Mutating a minibinder against YsnE

The target is the putative N-acetyltransferase YsnE from Pseudomonadota.

Target sequence: MYAIHQAVLPRDNEKVLSIFREYIAAAPVNLDYQQNEQEFEHLADKYALPDGTVLLIKKQDEVVGCGAFRRVDETVCEMKRVYVRPSERGHQLGEKLVTQLIQYAKESGYQRMCLDVLEKFESARRLYGQLGFKPCDPVSYNPIPGTHFLGRNL

Starting binder: MEKEIEKLRRMERELRELIEEIREIANKVEDEEEFDDYFRLMMLLAPVARKVEFRLRKLEKEEARRKRKR

In silico complex, binder last:
Amino acid sequence: MYAIHQAVLPRDNEKVLSIFREYIAAAPVNLDYQQNEQEFEHLADKYALPDGTVLLIKKQDEVVGCGAFRRVDETVCEMKRVYVRPSERGHQLGEKLVTQLIQYAKESGYQRMCLDVLEKFESARRLYGQLGFKPCDPVSYNPIPGTHFLGRNL
Amino acid sequence: MEKEIEKLRRMERELRELIEEIREIANKVEDEEEFDDYFRLMMLLAPVARKVEFRLRKLEKEEARRKRKR
């Protein structure tokens, strides 16, 4: 029923932008500090092979979720934009998505994956803990109070 | 060490350029199956390019340290 595919940039730009904007609109806090429109104008800078990727979750032909990683340096990547549409939750899609992101990052030669996550995202924090993420120093700017910075070896 | 670093720099640059050339071809292809084939080539090359870079950066750091240690 569900499939996870790598987005192909720039061919899939519209699908990626659509689900990224859905993620931002669903966020319970203001995400303007991330300079989202600059990222959207230059998706390949962060997410094109060889340094990054975007995964899309499809239900048949409809994109219902996403997740990505970007390069921090030659050994470290940052996972970003992890989102599953609320109506599609309860099928372990977040776990499958993050597990695939971890695997692609390993295959790409990264040695660590980091992320940030808000305190209020309890389900995400539990999932990341189950997948081996632990507290670590930030790799990017996030001014939102209560943010957890997590990382794991790959 | 310096000759290995020069080879690795060339290899990394050439691998990244090759990936970009494949992407440019793929962007002009209309057939879905042909596009998928080109994308798969990019997926095969990407980890190679990144592993070459990792080795290059490691050796560059070691060489810099040795040059300062006299």

All structures here are models, and every effect on binding is a computed estimate, untested by experiment.

Q: The binder's R50, on helix 2, touches target P50, S108 and Y110, forms a salt bridge with D51 and hydrogen-bonds to the backbone of E74 and S108. Real talk, is R50Y bad news for predicted binding?

A: Yes, it suffers badly, and the variant cannot be placed reliably. Tyrosine probably cannot replace arginine's charge and multiple hydrogen-bond donors. The starting design stays the parent, the best design so far, on which each step builds.

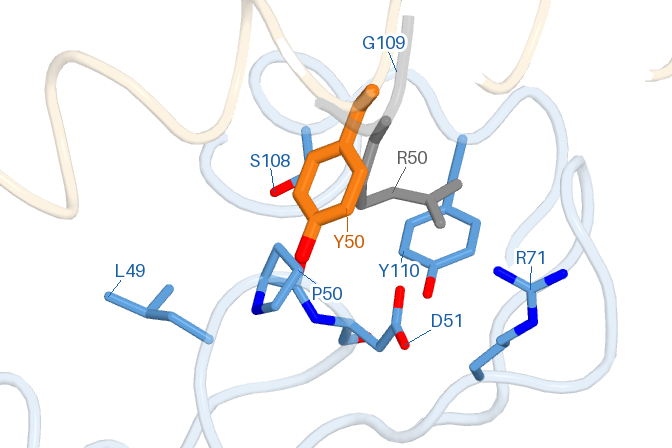
R50Y overlaid on the parent's pose near target P50, D51 and S108, with the old side chain gray, the new one orange and target residues blue. Dashes in these pictures mark polar contacts in a single prediction; a bond that most other predictions lack is treated as absent in the text.

Q: On helix 2, binder M43 grazes target Q6 and L49, while K51 grazes E107 and G109. Does predicted binding survive M43Y plus K51L intact?

A: Yes, intact. Y43 rests against target Q6 and Y104 and hydrogen-bonds to E107, while L51 has no lasting contact. The new interactions bring no net gain, and the parent stays.

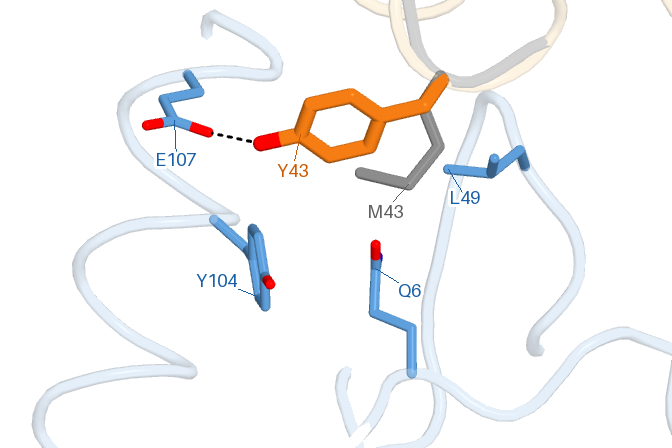
M43Y with target Q6, L49, Y104 and E107.

Q: Would K51N alone, at that lightly touching binder position, change predicted binding?

A: No, essentially not. N51 only skims target E107, S108 and G109, suggesting that the lysine's charge matters little here. The mutation is not kept.

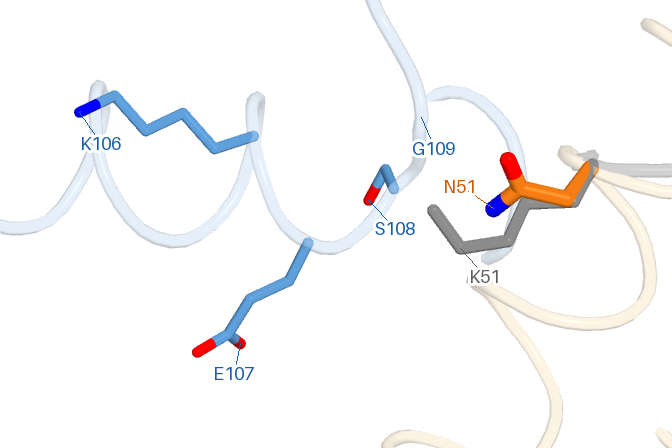
K51N beside target K106 through G109.

Q: Binder R23, on helix 1, hydrogen-bonds to the backbone of target L49. Is the R23Q variant predicted to bind more strongly or more weakly than the parent?

A: Neither; it binds equivalently in the model. Q23 bonds to the backbone of target L9 instead, apparently an even trade, and the parent stays.

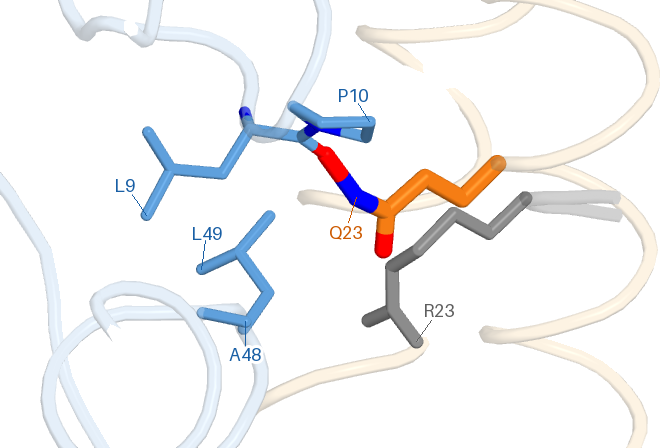
R23Q with target L9, P10, A48 and L49.

Q: Binder R16, on helix 1, pairs with target D51 close to the like-charged R71, and R57, on helix 2, leans on target E74. Is R16I plus R57Y bad news for predicted binding?

A: Yes, it suffers, and no dependable pose emerges. Removing positive charges beside acidic target residues is a plausible cause, though this step cannot separate the mutations. Both are dropped.

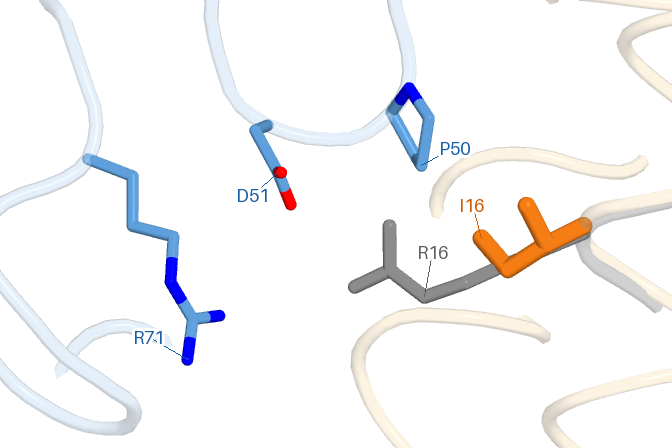
R16I near target P50, D51 and R71.

Q: On helix 2, binder E32 forms a salt bridge with target R11. E53 forms one with target R71, touches E74 and lies near the like-charged D51. Does modeled binding survive E32I plus E53A intact?

A: No, it weakens, so the parent stays. I32 has no stable partner and A53 hardly reaches target E74. Neither can pair with an arginine, and either loss could be responsible.

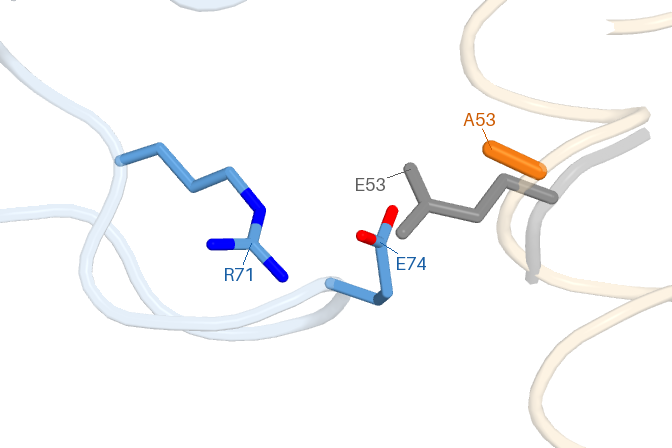
E53A with target R71 and E74.

Q: E32D shortens the binder side chain that pairs with target R11 but keeps its charge. Would predicted binding be any different?

A: No, essentially the same, and it is not kept. D32 loses steady contact with the target, so that salt bridge looks dispensable. This shifts suspicion for the previous step toward E53A.

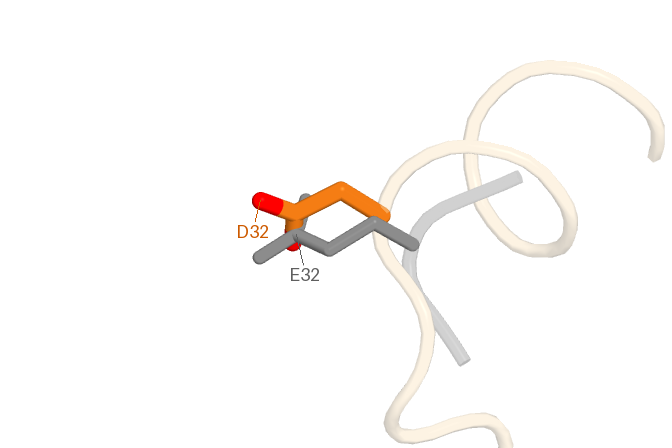
E32D, with the parent overlaid on the variant's pose and no target residue close enough to draw.

Q: R23P puts proline in binder helix 1, replacing the arginine that bonds to target L49's backbone. Is this a stronger or a weaker predicted binder?

A: Neither, and the parent stays. P23 just brushes target L9 and P10, and binder N27 loses contact with P10. Proline often disrupts helices, so the tolerance is surprising, but it suggests R23's hydrogen bond contributes little.

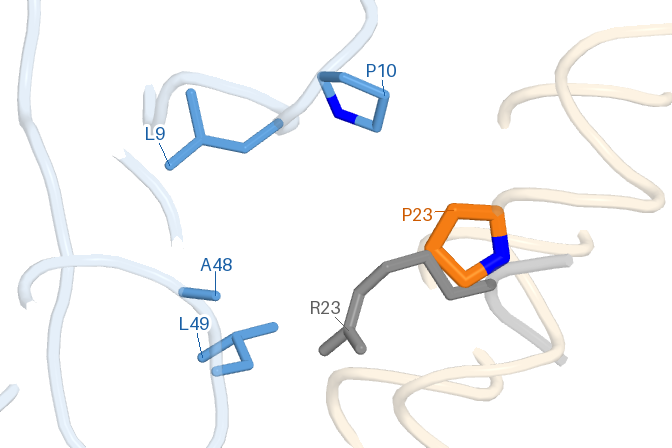
R23P near target L9, P10, A48 and L49.

Q: Binder E53 bridges to target R71, with acidic D51 and E74 nearby. Real talk, is E53H bad news for predicted binding?

A: Yes, very bad. The model finds no trustworthy pose, and the mutation is dropped. Histidine is mostly neutral, so the likely cost is the lost charge pairing with target R71.

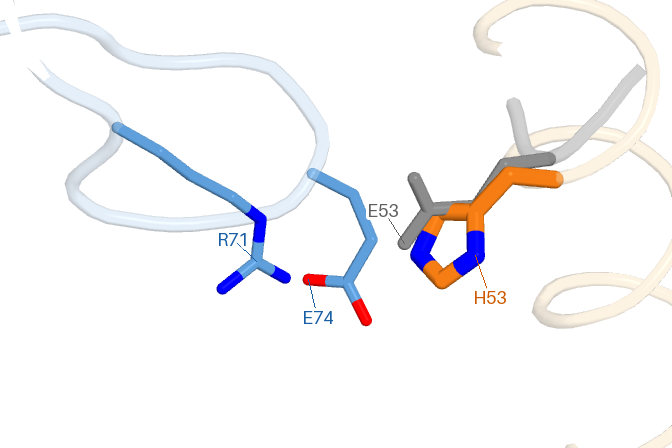
E53H beside target R71 and E74.

Q: R16L changes only the binder arginine that pairs with target D51. Does predicted binding come through intact?

A: No, it weakens, and the pose becomes uncertain. Leucine suits a helix but cannot form a salt bridge, which suggests this spot needs the charge. The parent keeps R16.

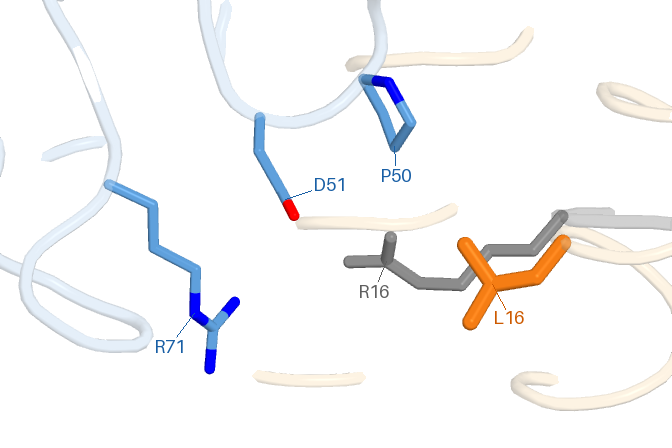
R16L with target P50, D51 and R71.

Q: Binder R50 reaches target P50, D51, Y110 and the backbone of E74 and S108. Would the smaller, polar side chain of R50T change predicted binding?

A: Yes, it becomes far weaker, with no reliable placement, so R50 stays. With both a large ring and a small hydroxyl failing, the site seems to need arginine's combination of reach, charge and hydrogen bonding.

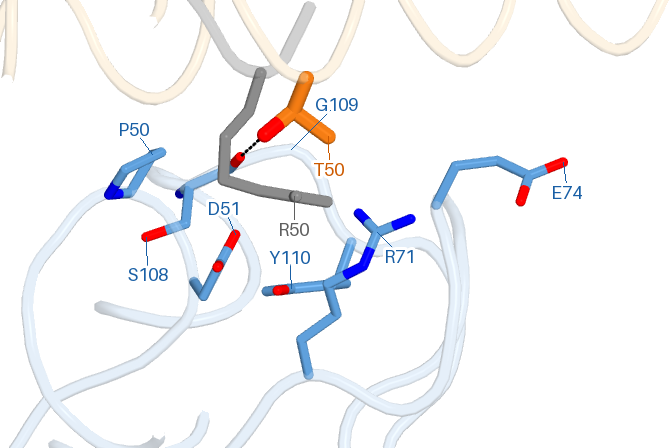
R50T among target P50, D51, R71, E74, S108 and Y110.

Q: R23N puts a short amide where the binder's arginine bonds to target L49's backbone. Which describes the prediction, a stronger binder or a weaker one?

A: A stronger binder, and it becomes the parent. N23 hydrogen-bonds to the backbone of target L9. Binder R16 and I19 gain contact with target P50 and L49, while some packing around V8, P10 and R11 shifts or disappears. Glutamine made the same bond without benefit, so perhaps the shorter side chain seats the helix better; the contacts don't settle it.

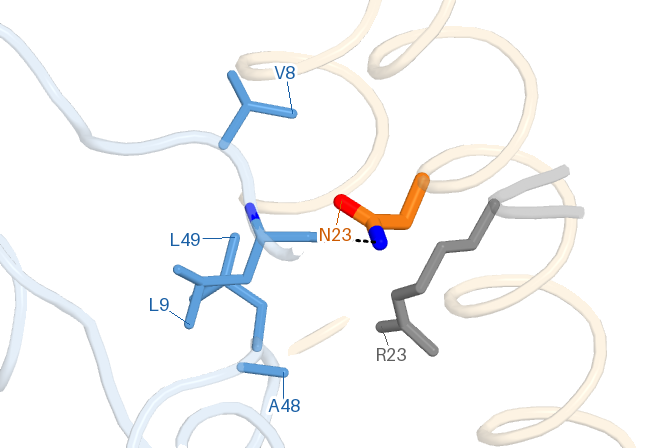
R23N with target V8, L9, A48 and L49.

Q: In this parent's helix 2, R40 forms a salt bridge with target E107, and E53 pairs with target R71 while touching E74. Is R40L plus E53A bad news for predicted binding?

A: Yes, it drops sharply, and neither is kept. L40 makes no sustained contact and A53 only grazes target E74. Both salt bridges are gone. The result fits the other losses at binder position 53, but R40L's share is unknown.

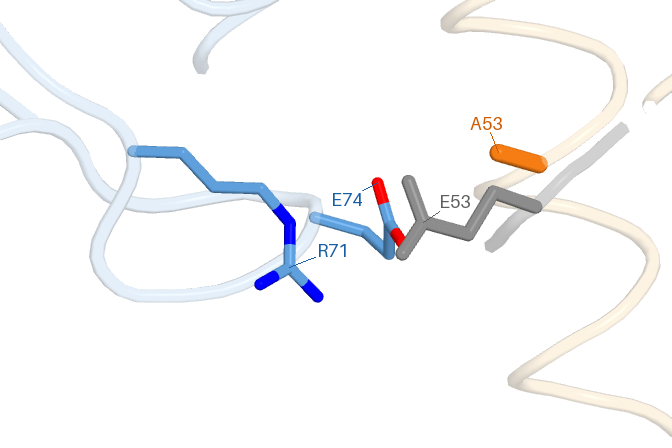
E53A next to target R71 and E74.

Q: Binder F39, on helix 2, lies against target Q6, L49 and Y104. Does predicted binding survive F39N intact?

A: Yes, and it improves, so F39N joins the parent. N39 hydrogen-bonds to both the side chain and backbone of target Q6 and touches V8. Binder A26 also gains a backbone hydrogen bond to target R11. An amide can satisfy polar groups on the Q6 strand that a phenyl ring can only cover, which probably explains the gain.

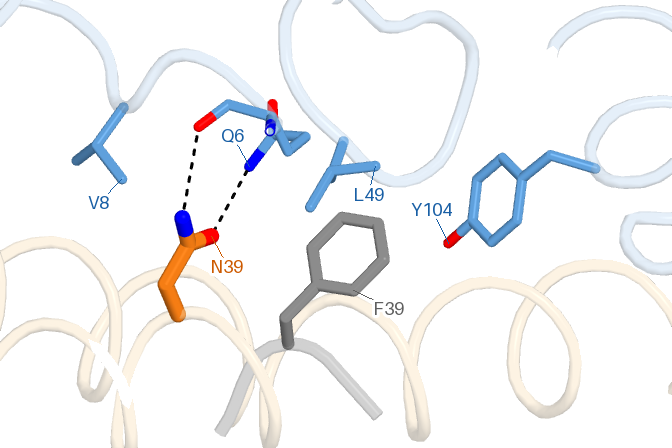
F39N with target Q6, V8, L49 and Y104.

Q: Binder R16 now touches target P50 as well as pairing with D51, and F35, on helix 2, rests on target V8 and R11. Would R16V plus F35E change predicted binding?

A: Yes, it becomes much weaker, and both are dropped. V16 loses steady contact. E35 still touches target V8 and gains a salt bridge with R11, but sits near the like-charged D12, and binder N39 loses its bonds to Q6. Losing R16 has hurt before, so F35E cannot be judged separately.

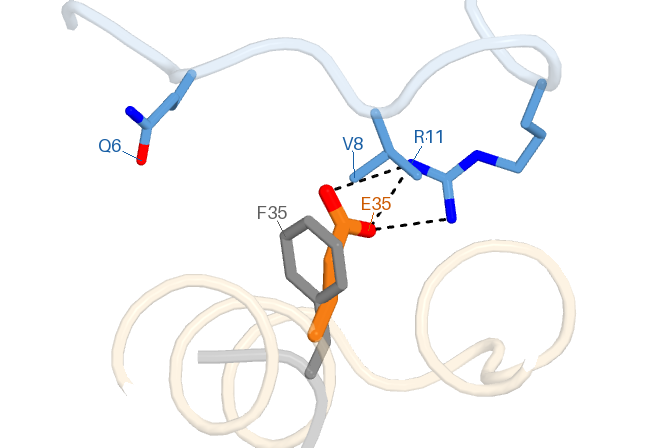
F35E near target Q6, V8 and R11, with the parent overlaid on the variant's pose.

Q: Binder K51 makes only glancing contact with target E107. Is the K51Q variant a stronger or a weaker predicted binder?

A: Neither, so the parent stays. Q51 adds a hydrogen bond to the backbone of target E107. At the interface's edge, such a bond may merely replace one with water.

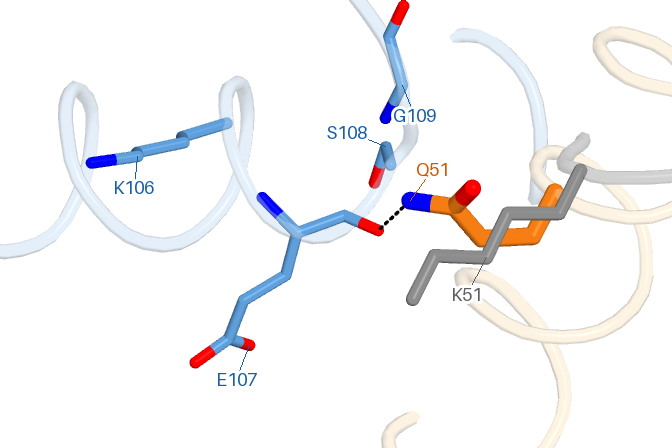
K51Q alongside target K106 through G109.

Q: Binder V29, in the loop between the helices, makes a backbone hydrogen bond to target R11. A46, on helix 2, nestles against target L49 and P50. Real talk, is V29S plus A46S bad news for predicted binding?

A: Yes, it suffers, and the pair is dropped. S29 hardly touches target R11, S46 keeps P50 but loses L49, and binder N39 loses its bond to Q6's backbone. A hydroxyl may suit the nonpolar L49 and P50 patch poorly, though neither mutation is isolated.

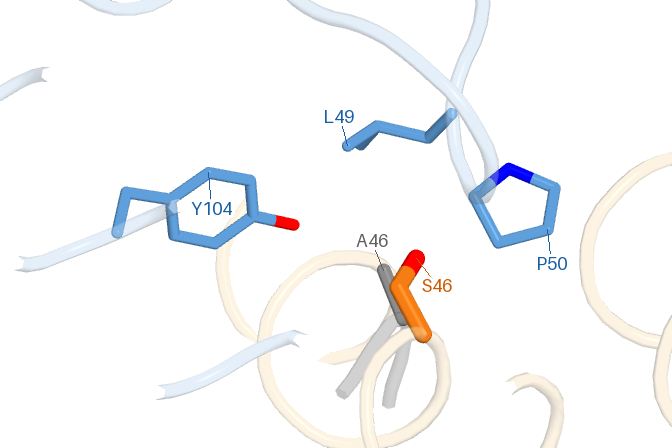
A46S with target L49, P50 and Y104.

Q: Binder V29 bonds to target R11 through its backbone, and F54, on helix 2, covers target E74, T75 and G109. Does predicted binding survive V29S plus F54I intact?

A: Yes, and it improves, so both enter the parent. S29 keeps the backbone bond this time, and I54 touches only target G109. Fewer contacts don't explain a gain, and neither mutation can claim it alone. Still, V29S appears in both steps, making A46S the likelier culprit in the previous one.

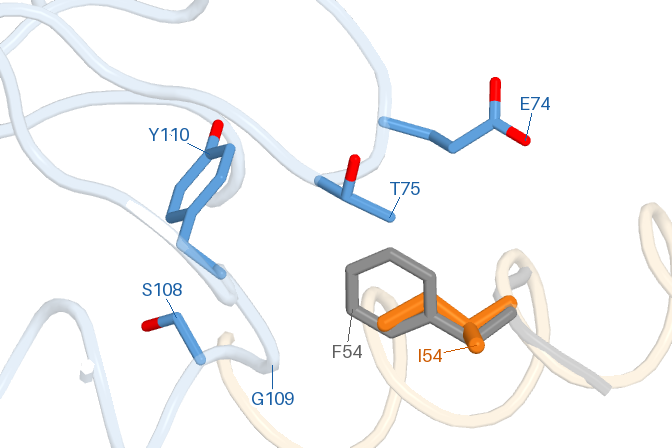
F54I with target E74, T75 and S108 through Y110.

Q: Binder N27, on helix 1, hydrogen-bonds to the backbone of target L9 and R11 and sits against P10. Would N27A change predicted binding?

A: Yes, it becomes far weaker, so N27 stays. A27 scarcely reaches target R11, and binder S29 loses its bond to that residue too. The asparagine's amide probably anchors this end of the helix to the target loop, which a methyl group cannot do.

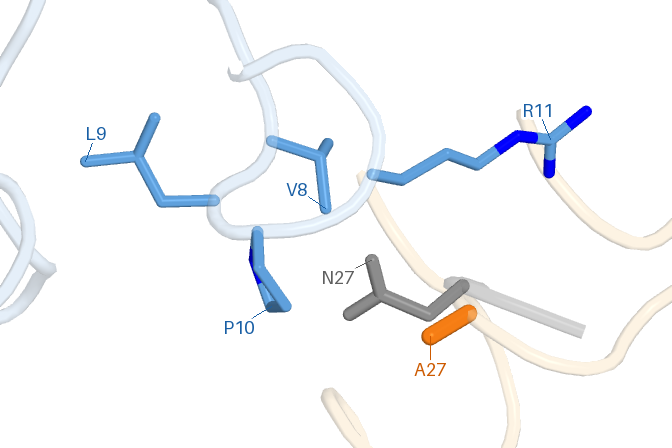
N27A beside target V8 through R11.

The best design overall carries R23N, V29S, F39N and F54I. It is predicted to bind far better than the start, with a confidently modeled interface.

Final binder: MEKEIEKLRRMERELRELIEEINEIANKSEDEEEFDDYNRLMMLLAPVARKVEIRLRKLEKEEARRKRKR

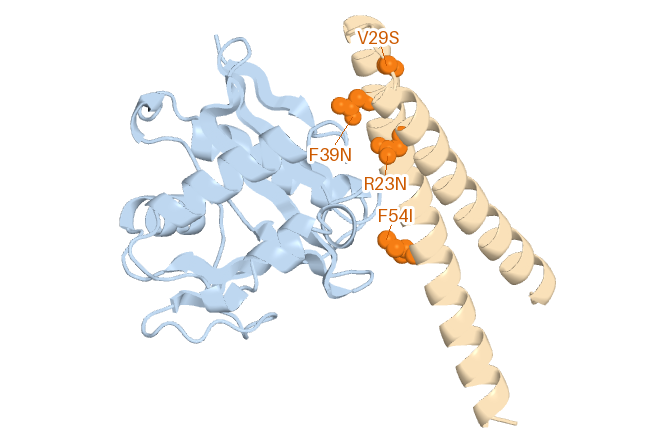
The final complex, with the target pale blue, the binder pale orange and the side chains that differ from the start as orange spheres.

So what does YsnE want? The predictions favor charged side chains around target D51 and R71. Binder R16 pairs with D51, E53 pairs with R71, and R50 lies against P50, S108 and Y110 while bonding to the backbone of E74 and S108. Every variant that replaces one of these three with an uncharged residue fares worse.

Along the target's Q6 to R11 stretch, the predictions favor short amides: binder N23 for L9's backbone, N27 for the backbone of L9 and R11, and N39 for Q6. On less direct evidence, they favor a small nonpolar residue at binder position 46, against target L49 and P50. Serine at 29 and isoleucine at 54 are supported only as a pair.

Binder positions 32, 43 and 51 look more forgiving, and extra hydrogen bonds to target E107 bring no predicted gain. Above all, the models argue against giving up the charges at binder positions 16, 50 and 53 or trimming away the amide at 27.